How does a binder cover exposed greasy side chains while also satisfying the polar groups among them? That is the problem at this site on a bacterial nucleotidyltransferase domain-containing protein. Its helices present F55, F56, P88 and L89 alongside charged D82 and K92, and its strands offer E74, H76, L77, F78 and S79.

Target sequence: MDKRTILNIAQKYINIVSEKYIIEKAFLFGSFAKRKEKKHSDIDIAIVLMNISDFFKVQLDLMKLRRRVDLRIEPHLFSIEDFNETNPLASKIMKTGVELKIKSTTAQQSA

The binder is a nanobody, and both chains are numbered sequentially, with no antibody scheme.

Starting nanobody: QVQLVESGGGLVQPGRSLRLSCAASGYTISLFDQAWYRQAPGKQRELVASILRSGDTVYADSVKGRFTISRDNGKNTVYLQMNSLKPEDTAVYYCNVFGSPYWGQGTQVTVSS

Structure prediction before any mutation:
């Protein structure tokens, strides 16, 4: 699966998530190499939300929502407090990931 | 109801090994990304290693090649194998559901001659 197709899948997913959650940032990252290395490919998407009252419920809902797009999507929920340059994984995602477009629908609910 | 309990810390000599365990309850570890952090006295907590749901791992540069994160989904437990320990690895080690505010109480690792 080429990068443009993966990006379109990820963007479609983020558009759906943004109908339900106020997303601060989102990134496509990670596991393209894993597909090239003979594994079922994952579409890893980092999703950064402002406030998360129940992390586990929100993470599970994000996994449920992938059914509307592509089951290869692996959403990774972050709070804004943990998504910064002092976190090596977040820093790597910001440097090497592809930032996804967030719809400007600020009237949607925070997580 | 989510609980993370770290164990396996101790006092060891440089060059030795320790294996840390993180017993998780209240959630299924295979559905979330997991991480080990550490905090040395007077320093901020830092990420040591993470294991994503896919099995992919990420390590801090200071521990690459010496530490290995793993998990046993059947036991709902995450591990950190620490080889070739150095005095600078001395810290309280915490497991964490990656990206979340859920932390264990930590286990002390002291590397000293």
């Amino acid at each position: 699966m080429d990068k443009r197709t993966i990006l379109n899948i990820a963007q479609k997913y983020i558009n759906i998530v943004s109908e339900k959650y106020i997303i601060e940032k989102a990134f496509l990252f990670g596991s393209f190499a894993k597909r090239k290395e003979k594994k079922h490919s994952d579409i890893d998407i980092a999703i950064v939300l402002m406030n998360i009252s129940d992390f586990f419920k929100v993470q599970l809902d994000l996994m449920k929502l992938r059914r509307r797009v592509d089951l290869r999507i692996e959403p990774h929920l972050f709070s804004i407090e943990d998504f910064n340059e002092t976190n090596p994984l977040a820093s790597k995602i910001m440097k090497t990931g592809v930032e996804l477009k967030i719809k400007s629908t600020t009237a949607q609910q925070s997580a | 109801q989510v609980q993370l309990v770290e164990s396996g810390g101790g006092l060891v000599q440089p060059g030795r090994s320790l294996r840390l365990s993180c017993a998780a309850s209240g959630y299924t570890i295979s559905l979330f990304d997991q991480a080990w952090y550490r905090q040395a006295p007077g320093k901020q907590r830092e990420l040591v290693a993470s294991i994503l749901r896919s099995g992919d791992t990420v390590y801090a540069d200071s521990v690459k090649g010496r530490f290995t994160i793993s998990r046993d989904n059947g036991k709902n437990t995450v591990y950190l194998q620490m080889n070739s320990l150095k005095p600078e690895d001395t810290a309280v080690y915490y497991c964490n559901v990656f990206g979340s505010p859920y932390w264990g109480q930590g286990t002390q690792v002291t590397v000293s001659s």

Every structure and binding outcome here is computed, not measured. Each trial edits the incumbent, the best design so far.

Problem: How are L to Q at position 52 (CDR2) and F to R at position 98 (CDR3) expected to affect binding?

Solution: It is likely comparable, and the incumbent stays. Q52 keeps the leucine's contact with target H76 but loses F29. R98 still meets target F78, trading N87 and L89 for a salt bridge to D82 and a hydrogen bond to the L77 backbone. Polar gains may offset lost nonpolar contact.

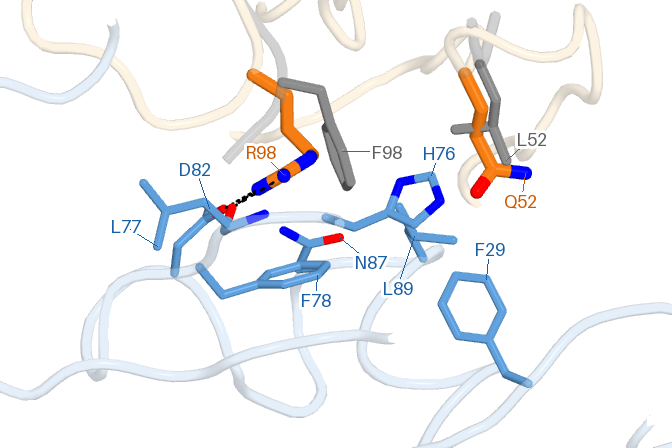
Edits at positions 52 and 98 near target H76, F78 and D82, with old side chains gray, new ones orange and the target blue. Each close-up shows one of several predicted models, with close polar atoms joined by dashes; the discussion ignores those that don't recur across predictions.

Problem: Would D to Y at position 33 (CDR1) with S to K at position 100 (CDR3) disrupt binding?

Solution: Yes, predicted binding weakens, and both are dropped. Y33 rests against target H76 and L89 but lacks the aspartate's hydrogen bond to H76. K100 only grazes target F55, where serine sat snugly. The binder shifts, perhaps to accommodate the larger side chains.

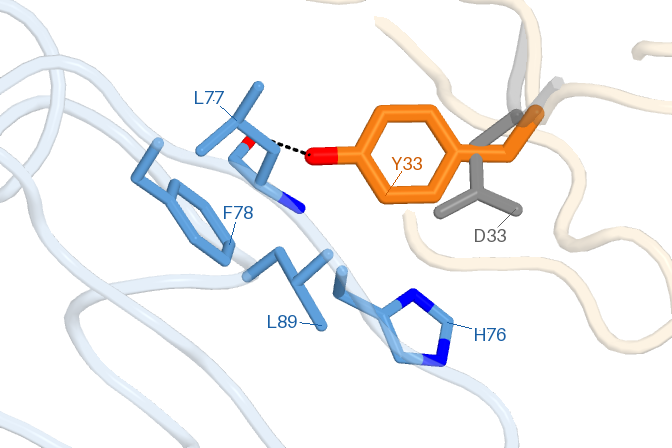
D to Y at position 33, with target H76 and L89.

Problem: Does G to S at position 99, in CDR3, make a stronger binder?

Solution: Yes, it is predicted to be stronger and becomes the incumbent. Glycine only brushes the target. Serine hydrogen-bonds to target D82 and to the side chain and backbone of S79, suggesting that a small hydroxyl group makes use of spare room.

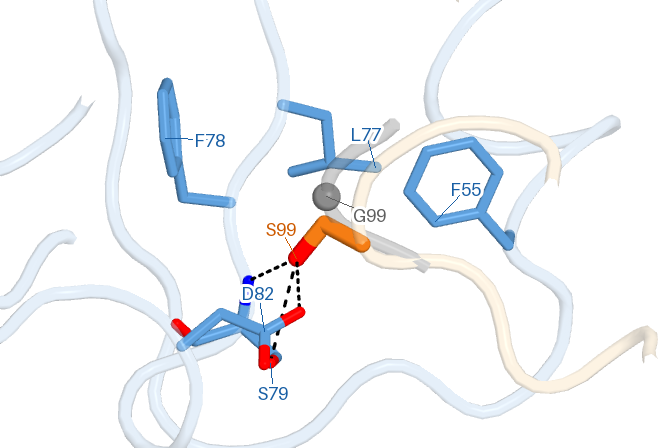
G to S at position 99, with target S79 and D82.

Problem: Is Y to L at position 27 (CDR1) with L to R at position 52 affinity-enhancing, affinity-reducing or affinity-neutral?

Solution: It is modelled as affinity-reducing and is discarded. L27 keeps the contact with target F56. R52 leaves target H76 and L89 for salt bridges with D42 and D44. The binder moves, and its D33 and R53 lose hydrogen bonds, so the new charge pairs may cost more than they return.

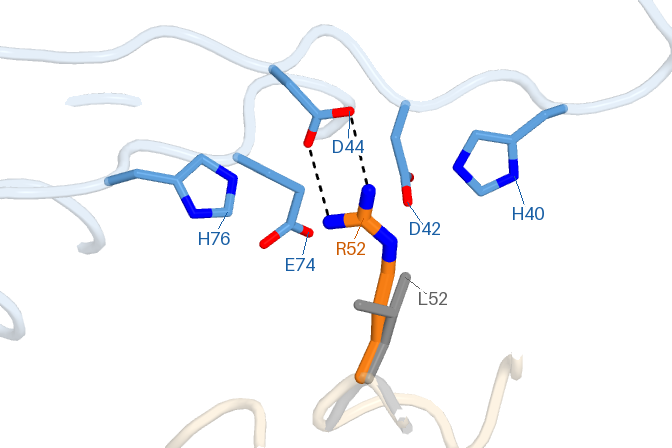
L to R at position 52, with target D42, D44 and H76 and the old binder laid onto the new pose.

Problem: What does F to Y at position 32, in CDR1, do to binding?

Solution: It enhances predicted binding and is carried forward. Both rings lie against target F56 and Q59, but tyrosine contacts F55 in place of L60. No hydrogen bond appears, so better seating of the ring may be the reason.

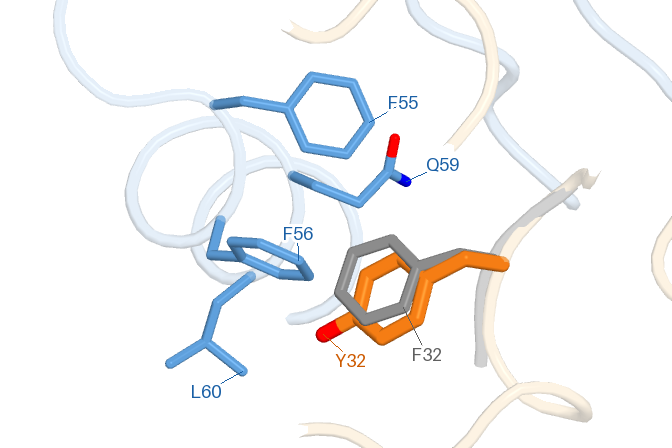
F to Y at position 32, with target F55, F56, Q59 and L60.

Problem: What binding outcome is expected from D to A at position 56 with Y to L at position 59, both in CDR2?

Solution: Binding is likely improved, and both join the incumbent. Position 56 has no lasting target contact either way, and position 59 only skims target P88. Binder L52 gains contact with target L89, but the edited residues' own contacts do not explain the result.

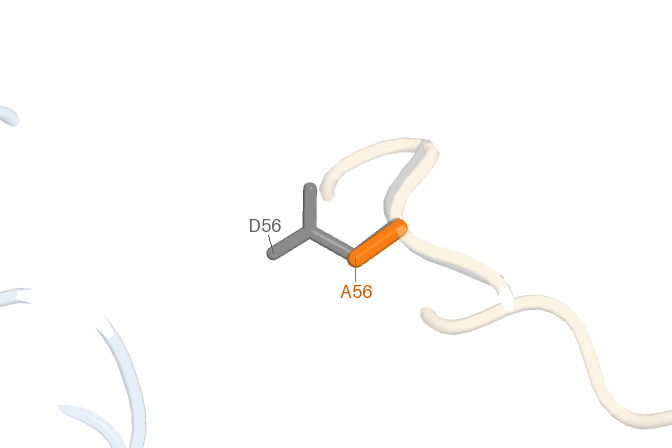
D to A at position 56, with no target residue near enough to draw.

Problem: Would Y to E at position 27 disrupt binding?

Solution: Yes, severely in the prediction, and the incumbent stands. Glutamate still reaches target F56, but a carboxylate is probably a poor replacement for a ring against that nonpolar face. Binder Y32 also loses target F55, and binder S99 loses its hydrogen bond to the S79 side chain.

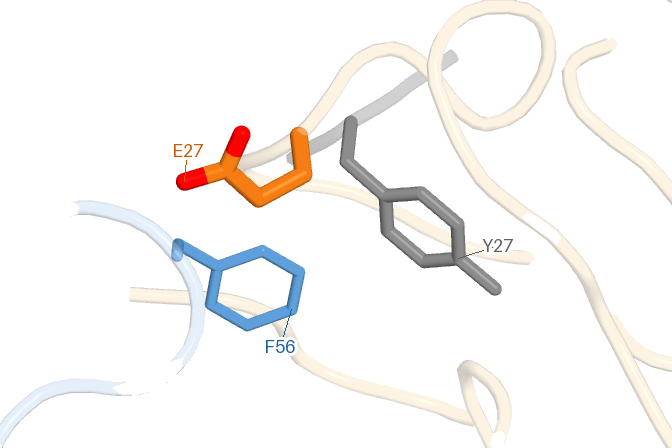
Y to E at position 27, with target F56.

Problem: Do V to L at position 97 and S to W at position 99, both in CDR3, make a stronger binder?

Solution: No, it is predicted to be far weaker, and neither is kept. L97 touches target F55 and F56 as valine does. W99 hydrogen-bonds to target D82 but gives up serine's contacts with F78 and S79. Its bulk is a plausible cause, though the edits are not separated.

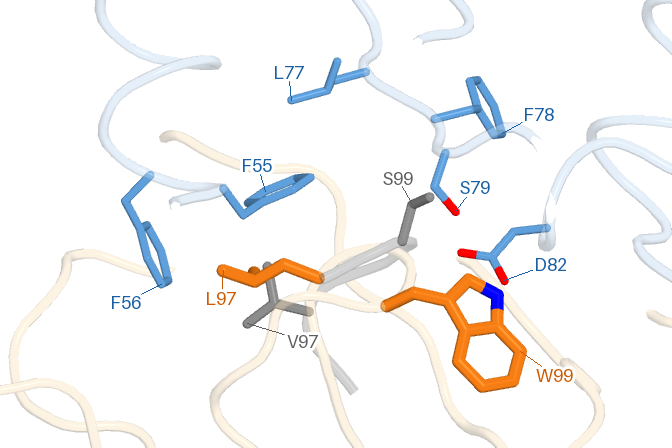
Edits at positions 97 and 99, with target F55, F56, S79 and D82.

Problem: Is F to L at position 98 affinity-enhancing, affinity-reducing or affinity-neutral?

Solution: It is computed as roughly neutral, so the incumbent remains. Leucine keeps target F78 and lets go of L89, while binder S99 swaps a hydrogen bond to S79 for another to D82. An aromatic ring seems dispensable at position 98.

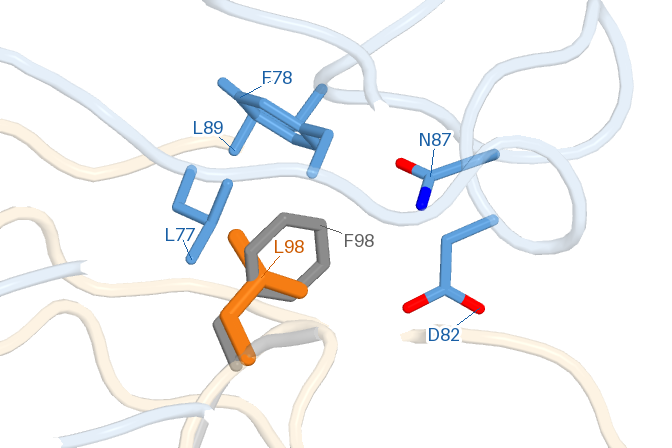
F to L at position 98, with target F78 and L89.

Problem: What do R to L at position 53 and V to I at position 58, both in CDR2, do to binding?

Solution: They greatly impair predicted binding and are dropped. L53 lies against target M63 and E74 but cannot replace arginine's salt bridge to E74 or its hydrogen bond to the P75 backbone. I58 keeps target L89 and exchanges P88 for the target's F32. Losing the charge pair is the likelier cause, though unproven.

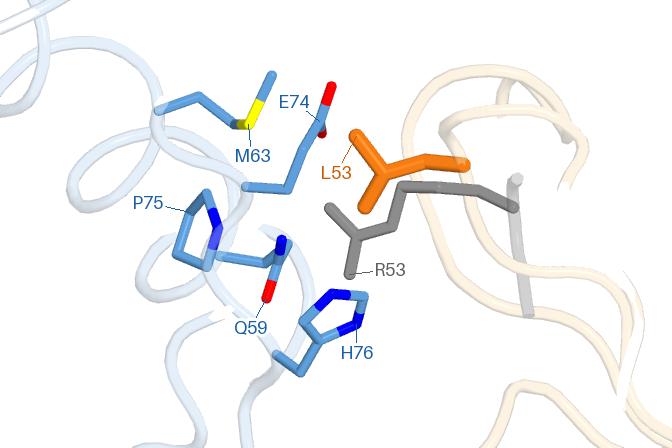
R to L at position 53, with target M63, E74 and P75.

Problem: How is binding expected to fare with V to D at position 58 and Y to W at position 102 (CDR3)?

Solution: It is likely much impaired, and the incumbent holds. D58 forms a salt bridge with target K92 but abandons P88 and L89. W102 loses tyrosine's steady contact with target F56. The bridge apparently cannot repay these nonpolar losses.

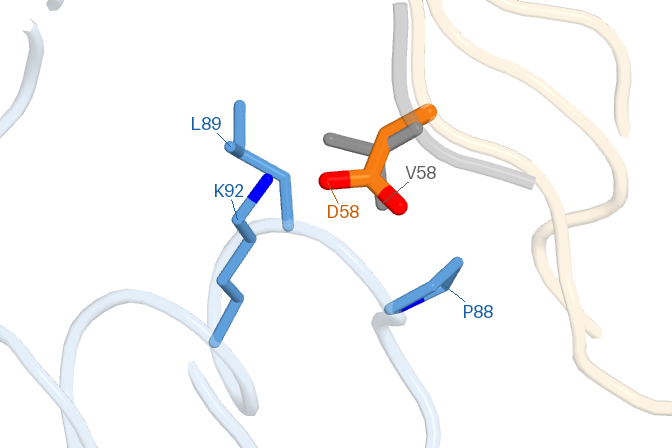
V to D at position 58, with target P88, L89 and K92.

Problem: Would Y to F at position 32 with S to N at position 99 disrupt binding?

Solution: Yes, predicted binding falls sharply, and both are discarded. Binder F32 undoes an earlier gain, trading target F55 for L60. N99 hydrogen-bonds to target N87 and the L77 backbone instead of S79 and D82. Its neighbours V97 and F98 lose target F55 and F78 respectively, hinting that asparagine crowds the loop.

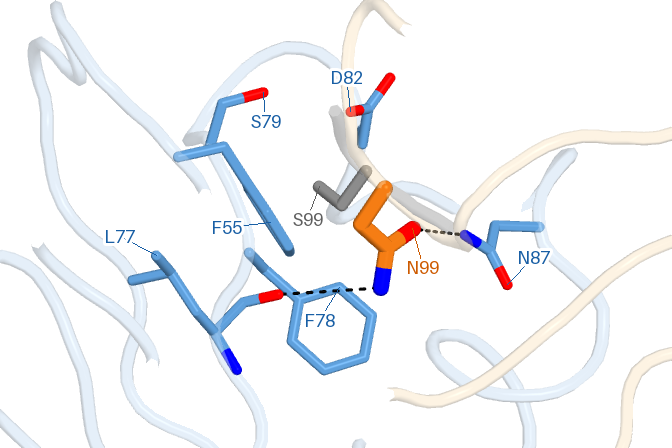
S to N at position 99, with target L77, S79, D82 and N87.

Problem: Does S to L at position 99 make a stronger binder?

Solution: No, it is predicted to be far weaker and is set aside. The variant cannot be placed reliably on the target, so its contacts are unknown. Leucine removes the hydroxyl that bonds to target S79 and D82, and it may be too large for the space.

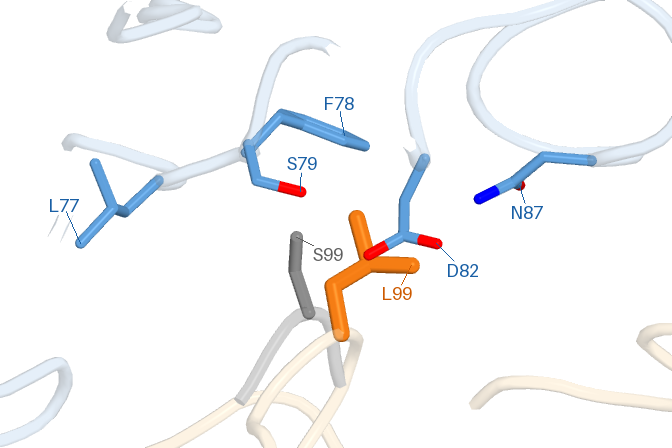
S to L at position 99, with target F78, S79 and D82.

Problem: Is F to I at position 98 with S to A at position 99 affinity-enhancing, affinity-reducing or affinity-neutral?

Solution: It is modelled as affinity-enhancing and becomes the incumbent. I98 keeps target F78 but loses L89. A99 gives up serine's hydrogen bonds and nestles against target F55, L77 and F78, while binder framework residues Y37 and L47 gain target D82 and N87. Neither edit can be credited alone, but small size seems to matter more than hydrogen bonding at position 99.

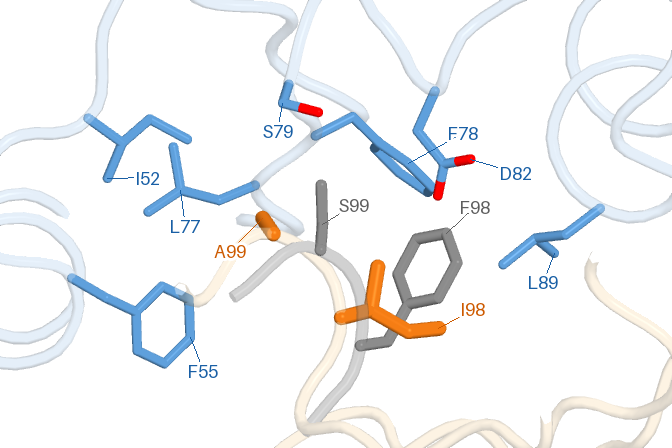
Edits at positions 98 and 99, with target F55, L77 and F78.

Problem: What does V to P at position 58 do to binding?

Solution: It badly impairs predicted binding, and valine stays. Valine touches the target's F32, P88, L89 and K92, whereas the variant finds no dependable placement. Proline restricts the backbone and lacks an amide hydrogen, so it may distort this stretch of CDR2.

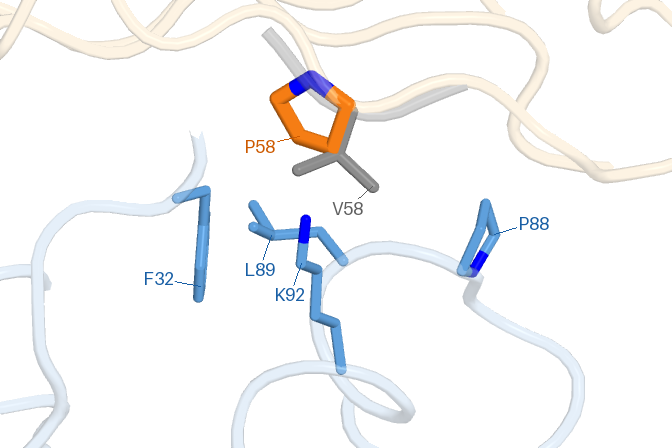
V to P at position 58, laid onto the earlier pose, with target F32, P88, L89 and K92.

Problem: What binding outcome is expected from Y to L at position 27 with D to S at position 33?

Solution: Binding is likely far worse, and neither is kept. The edits remove the ring against target F56 and the carboxylate that hydrogen-bonds to H76. The resulting placement is too uncertain to show which loss matters more.

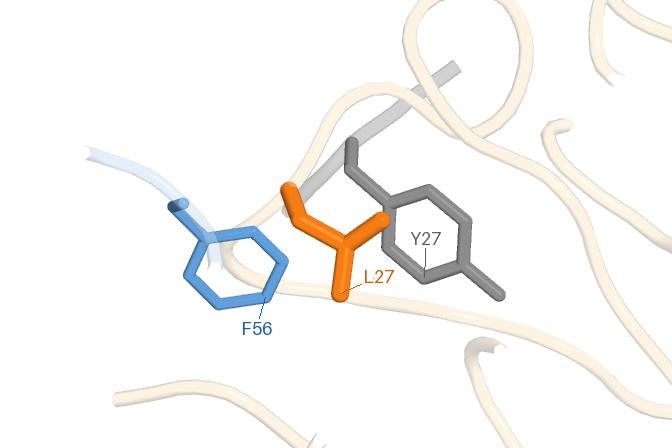
Y to L at position 27, with target F56.

The best design overall carries Y32, A56, L59, I98 and A99. Its interface is confidently modelled, and its predicted binding is far better than the starting nanobody's.

Final nanobody: QVQLVESGGGLVQPGRSLRLSCAASGYTISLYDQAWYRQAPGKQRELVASILRSGATVLADSVKGRFTISRDNGKNTVYLQMNSLKPEDTAVYYCNVIASPYWGQGTQVTVSS

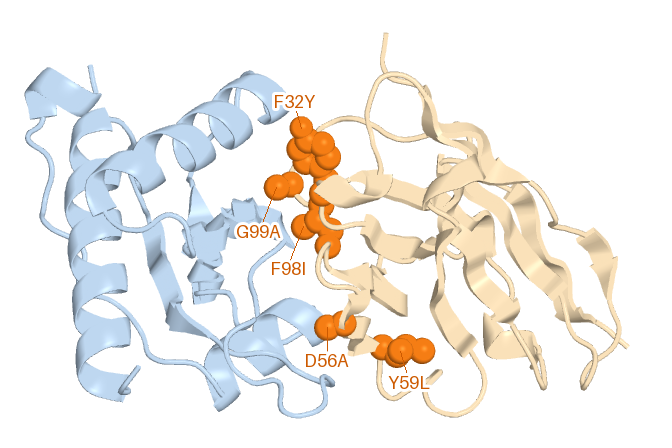
The final complex, with the target pale blue, the binder pale orange and side chains that differ from the start as orange spheres.

The predictions favor aromatic cover for target F55 and F56, supplied by tyrosines at binder positions 27, 32 and 102. They favor a small residue at position 99, alanine or serine, beside target F78, while position 98 tolerates several side chains. Compact, nonpolar V58 suits target P88 and L89. Among polar contacts, the best design pairs binder R53 with target E74, D33 with H76 and Y37 with D82, though none is tested alone.

The predictions argue against glutamate at position 27, proline at 58 and anything larger than serine at 99. New salt bridges bring no predicted gain in the variants that give up nonpolar contacts while forming them.